The target is an HTH luxR-type domain-containing protein from Actinomycetota: MLERGVPHPTSSQRQQEIRKAFDALTPRQREICALISEGLINEEIANQLTVEPASVKRAVTRILATLGLRNRTQIAIGWFKAGM

The starting binder is a nanobody, numbered sequentially along its chain: QVQLQESGGGLVQAGGSLRLSCAASGRISSFPILGWYRQAPGKERELVATISFFGFTNYADSVRGRFTIARDNAKNTVYLQMNSLNPEDTAVYYCNAERPSGYSDGSEHYWGQGTQVTVSS

Predicted starting complex, target first:
Amino acid sequence: MLERGVPHPTSSQRQQEIRKAFDALTPRQREICALISEGLINEEIANQLTVEPASVKRAVTRILATLGLRNRTQIAIGWFKAGM
Amino acid sequence: QVQLQESGGGLVQAGGSLRLSCAASGRISSFPILGWYRQAPGKERELVATISFFGFTNYADSVRGRFTIARDNAKNTVYLQMNSLNPEDTAVYYCNAERPSGYSDGSEHYWGQGTQVTVSS
């Protein structure tokens, strides 16, 4: 039985919707999302990208704003759901 | 450049249900959070519920468990199902589209004109 008033997409359609949201990010921002999803903290990400941890913190803030997310856990959840 | 059009408000008896709808148009892709706020006479506008493009929801404590927000991304429409209504839910309900602030800019909001919900005892 369908939910009243709101259809639910298939898991493949849901995955594609989530992938499109990540396409709004720059390649660098997507790289940071991938590292977050691997469990790295900002200092580890900064080391890998040869930047300061403060720069990673600012990038995460912009990623969250662009995707409409509240925290980095939601980034990781979305990344996994996109099948990346 | 976002336009929001609410519908579904009206008069309902306490314990009843009502469903609000809001159709969003324009540059909606830049506004990943849709939601509902309300303003009762003599009170400040307050958050009721939000939903992100990814489907993450947030609810005010006063409505949690009674109200459900949902969105249809293909139609750019957000819904608020309101159950177990009581007179304290009486307010003008506003649809909202939000672009959260990044580092250098404040957050951006667009508002509908509002729809009256009145719950009689």

All complexes here are modeled, and all binding outcomes are predicted from them rather than measured.

After F54G in the binder's CDR2, how well does it bind? Probably far less well than the starting design, our baseline. F54 lies among the target's I18, A21, F22, L67, L69 and G78, and its backbone hydrogen-bonds to target R14. The mutant cannot be placed reliably, plausibly because glycine leaves this hydrophobic pocket empty.

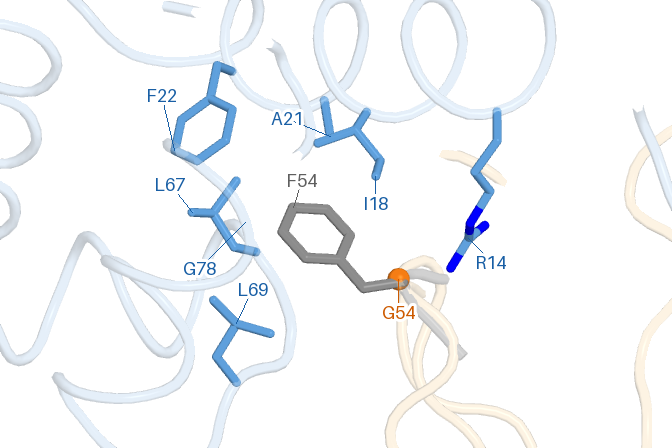
F54G laid onto the earlier pose near target I18, F22, L67 and L69, with the old side chain gray, the new residue orange and the target blue. In every panel, a dashed line is a polar contact in that particular model; the text follows the consensus of the predictions, so the two can differ.

True or false: I33H, in CDR1, would outperform the baseline. False, it is predicted to underperform. I33 rests against target G68, while the histidine mutant has no dependable pose. Glycine exposes a flat stretch of backbone, which may suit an aliphatic side chain better than a polar ring.

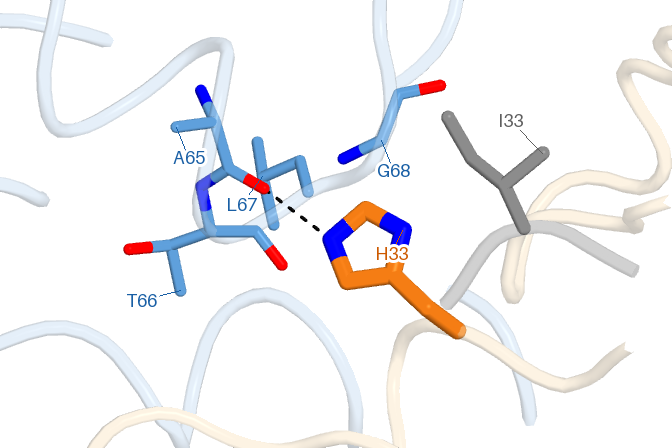
I33H beside target A65, T66, L67 and G68.

Is binding stronger or weaker with I33S? Weaker, the prediction says, so I33 stays. Again the pose is uncertain, and serine is probably too short to cover target G68. With both a small and a large polar residue faring worse, nonpolar contact seems to matter here.

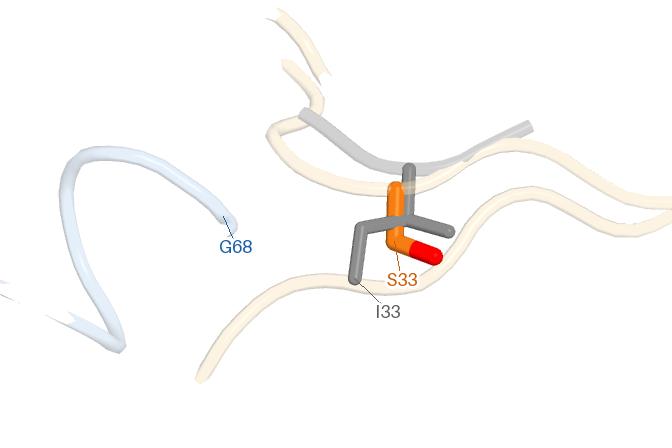
I33S laid onto the earlier pose beside target G68.

If we make G102L in CDR3, do we lose affinity? Yes, predicted affinity falls. G102 only grazes target A65, and the leucine mutant settles into no clear position. The added bulk may crowd the interface, or the loop may need glycine's flexibility.

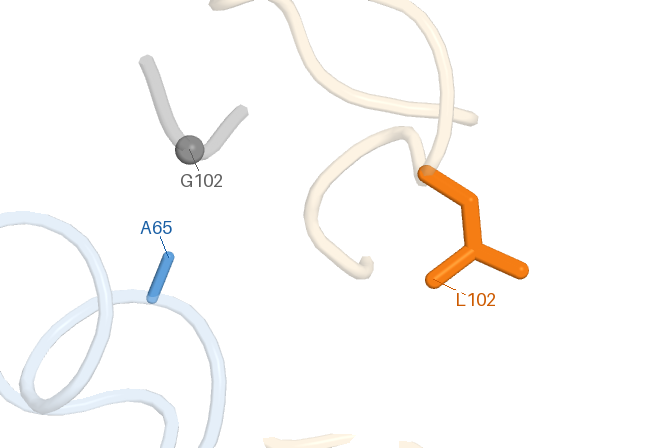
G102L laid onto the earlier pose beside target A65.

Would you expect Y103R, also in CDR3, to loosen the binder's hold? Yes, it loosens in the model. Y103 brushes target R62, and the mutant's placement is unresolved. Bringing a positive charge near that arginine could cause repulsion.

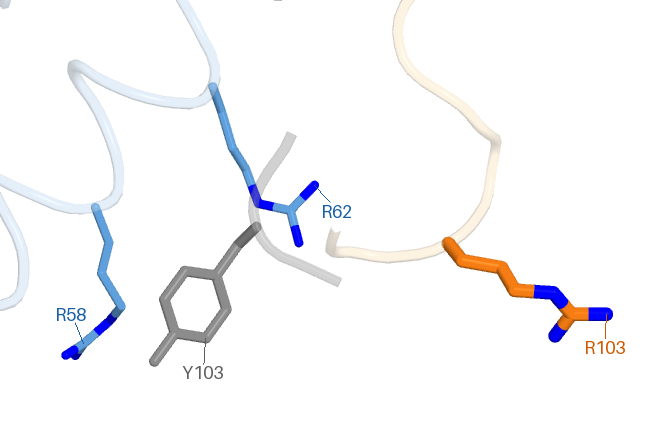
Y103R laid onto the earlier pose near target R58 and R62.

Is P100N bad news for binding? Yes, computed binding suffers. P100 in CDR3 sits against target A65, whereas the asparagine mutant yields no trustworthy arrangement. Proline offers a small nonpolar surface and stiffens the loop, and losing either could explain the decline.

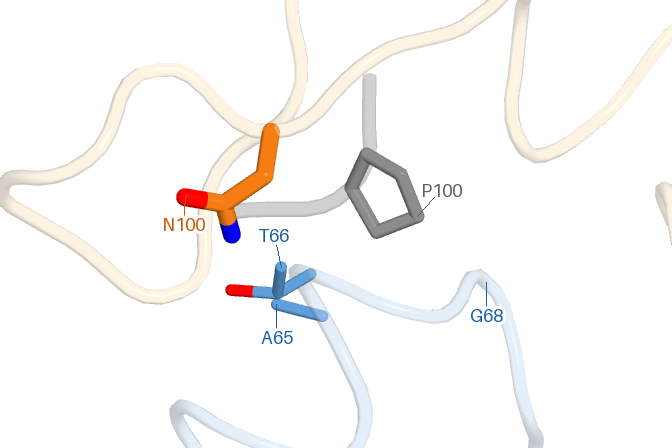
P100N laid onto the earlier pose near target A65, T66 and G68.

How well does the binder do after F56L in CDR2? Probably less well than the baseline. F56 lies across target L69, Q74 and I77, but the mutant's contacts cannot be assigned with confidence. Leucine is still hydrophobic, which suggests that the ring's reach or flat shape also matters.

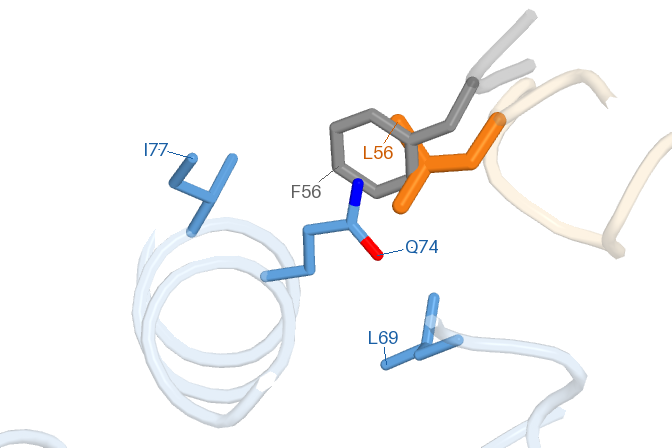
F56L beside target L69, Q74 and I77.

True or false: S52N would bind better than the baseline. False, it is expected to bind worse, and the starting design remains in place. S52 in CDR2 makes only glancing contact with target G68, and the mutant's pose is in doubt. There may be little room for a larger residue beside this target loop.

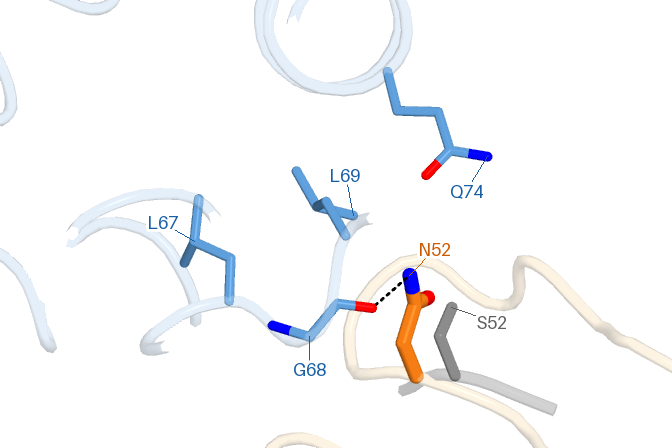
S52N near target L67, G68, L69 and Q74.

Which word fits binding after N58E in CDR2, stronger or weaker? Stronger, by prediction. N58 hardly reaches target R70, whereas E58 lies against it and forms a salt bridge. Glutamate's extra length and negative charge likely account for the gain, even though binder D72 in the framework loses contact with target P7. This mutant becomes the baseline.

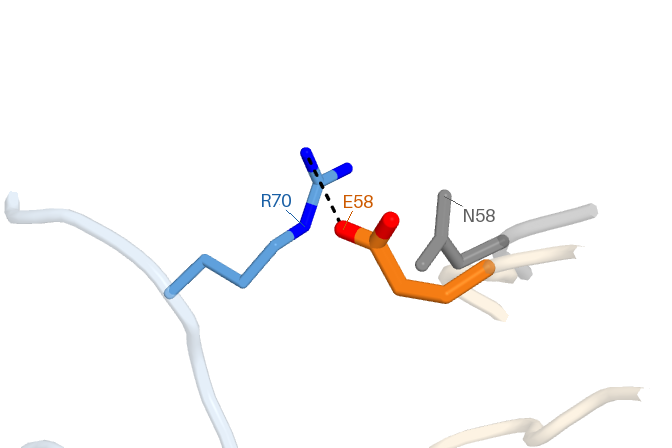
N58E beside target R70.

Does F54Y cost affinity? Yes, predicted affinity drops. F54 occupies the pocket around target I18, F22, L67 and L69, and with tyrosine no reliable pose emerges. The added hydroxyl may be too bulky or too polar to bury there, so F54 is kept.

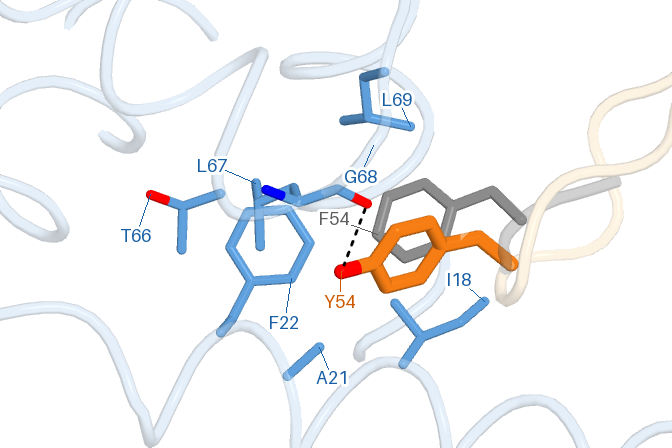
F54Y near target I18, A21, F22, L67 and L69.

Would F56Y loosen the hold on the target? Yes, the modeled hold weakens. Y56 keeps target L69 and picks up G68, but gives up Q74 and I77 as the whole binder shifts. Binder F53 gains target I18, binder P100 moves from target A65 to T66, and binder Y103 leaves target R62. The hydroxyl perhaps prevents the ring from sitting where phenylalanine does, and the new contacts apparently do not compensate.

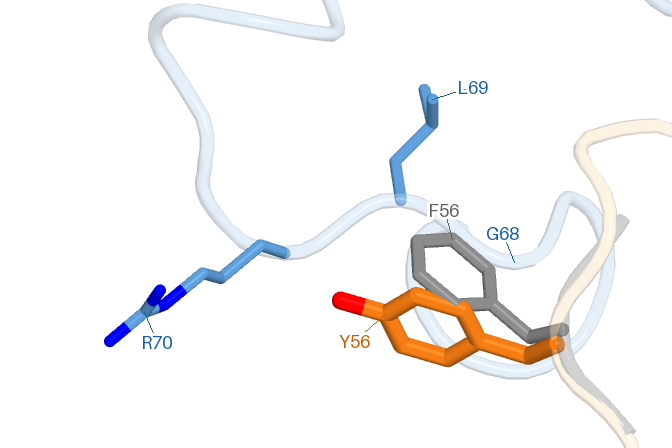
F56Y near target G68, L69 and R70, with the old binder laid onto the new pose.

Is F56N bad news for binding? Yes, predicted binding suffers greatly. A short, polar amide replaces the ring that covers target L69, Q74 and I77, and the complex becomes uncertain. Together with the milder losses from leucine and tyrosine, this suggests a need for a broad, wholly nonpolar side chain. The baseline keeps F56.

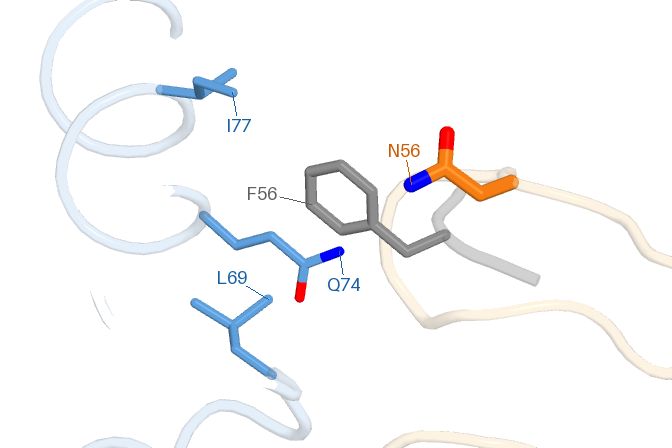
F56N beside target L69, Q74 and I77.

After F54M, how well does the binder bind? Probably better than the baseline. M54 retains the backbone hydrogen bond to target R14 and the contacts with I18, A21, F22, L67 and L69, losing only G78. The contacts alone do not explain the gain. A flexible, nonpolar chain may fit the pocket with less strain than a ring, while supplying the bulk glycine lacks and avoiding tyrosine's hydroxyl. M54 joins E58 in the baseline.

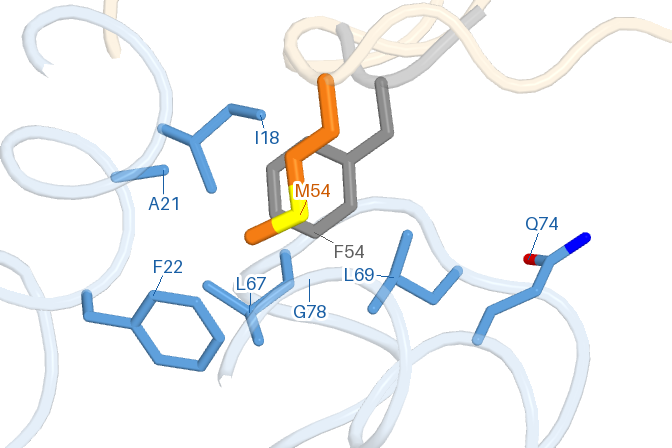
F54M among target I18, A21, F22, L67 and L69.

True or false: F31N, in CDR1, would outperform the baseline. True, it is predicted to do so. F31 has no lasting contact with the target, while the backbone of N31 hydrogen-bonds to the backbone of target T66. Binder I33 now reaches target R70, and binder E98 in CDR3 forms a salt bridge with it, while binder P32 leaves target L67 and G68. Since the hydrogen bond does not use the new side chain, the benefit may come from letting the loop settle differently. N31 is carried forward.

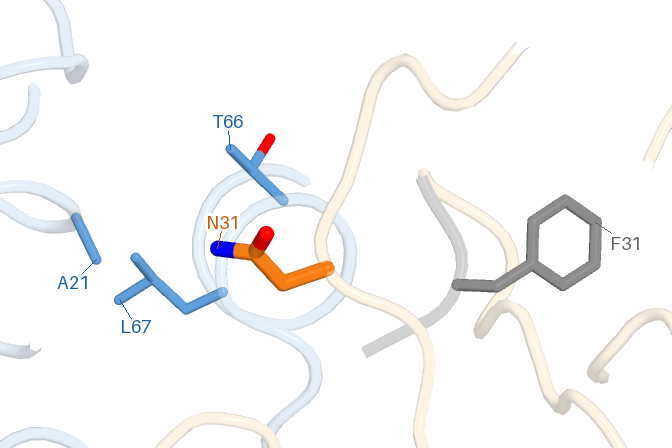
F31N near target A21, T66 and L67, with the old binder laid onto the new pose.

Is binding stronger or weaker with Y103N? Neither, as the predictions are about equal. In this baseline Y103 just skims target T61, and N103 makes no consistent contact. The ring seems to contribute little, so the earlier loss with arginine may reflect its charge or length, although the baseline has changed since. Y103 stays.

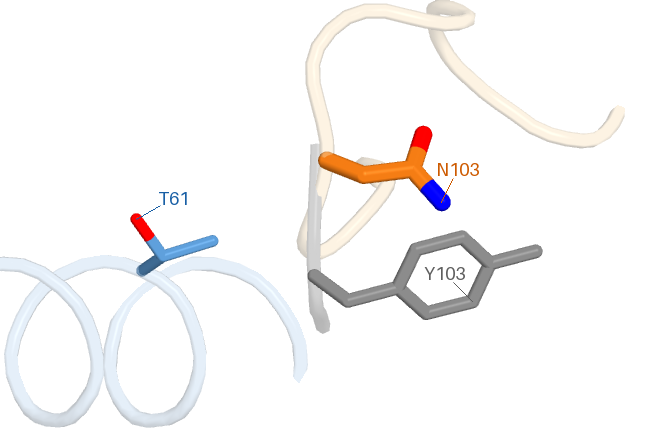
Y103N near target T61.

If we make P32I in CDR1, do we lose affinity? No, we are predicted to gain it. Neither P32 nor I32 holds a stable contact with the target here, but binder N31 now nestles against target T66, while binder I33 loses target R70. The effect is presumably indirect, with the removal of proline's backbone constraint letting the loop adjust. I32 is kept.

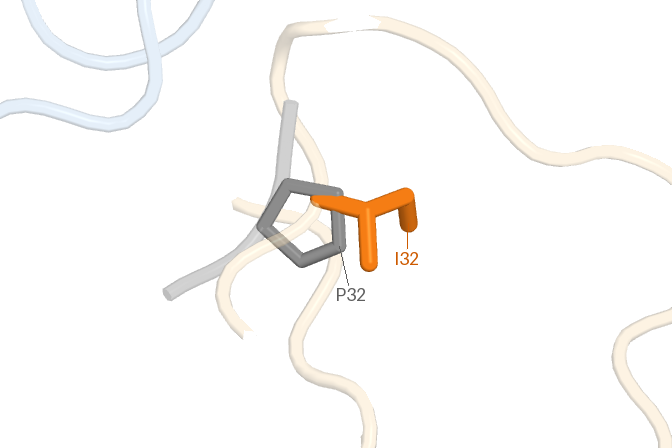
P32I, with no target residue close enough to be drawn.

The best design overall combines F31N, P32I, F54M and N58E. It has a confidently modeled interface and is predicted to bind far better than the starting nanobody.

Its sequence is: QVQLQESGGGLVQAGGSLRLSCAASGRISSNIILGWYRQAPGKERELVATISFMGFTEYADSVRGRFTIARDNAKNTVYLQMNSLNPEDTAVYYCNAERPSGYSDGSEHYWGQGTQVTVSS

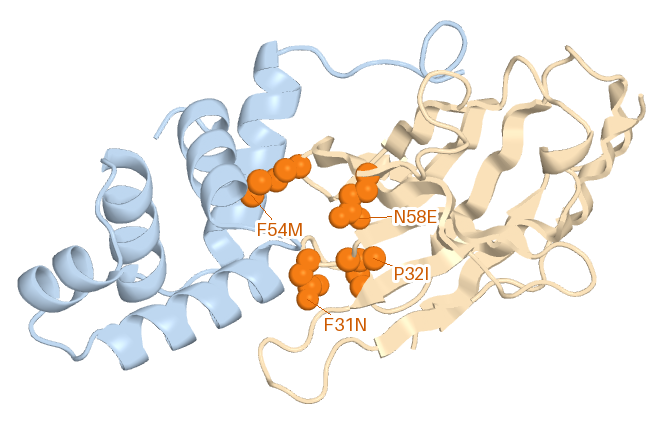
The whole final complex, with the target pale blue, the binder pale orange and the side chains that differ from the start as orange spheres.

For this target, the predictions favor a hydrophobic anchor in CDR2. Binder position 54 needs a sizeable nonpolar side chain, with methionine the best of those tried, to fill the pocket of target I18, F22, L67 and L69 while its backbone bonds to R14. Position 56 does best with phenylalanine across target L69, Q74 and I77. Negative charge is favored near target R70, which forms salt bridges with binder E58 and E98.

Around that core, the models favor keeping binder I33 against target G68 and binder P100 against target A65. They prefer N31 and I32 in CDR1, possibly for the loop shape that brings N31 against target T66. Binder S30 and F53 also meet target A21, and binder F53 and N73 meet target E17, though no substitution tests these positions.

The predictions argue against emptying the pocket at binder position 54, adding a hydroxyl to the ring at 54 or 56, shrinking 56, or placing polar residues at 33 or 100. They also disfavor the larger residues tried at 52 and 102, and arginine at 103, near the target's own R62.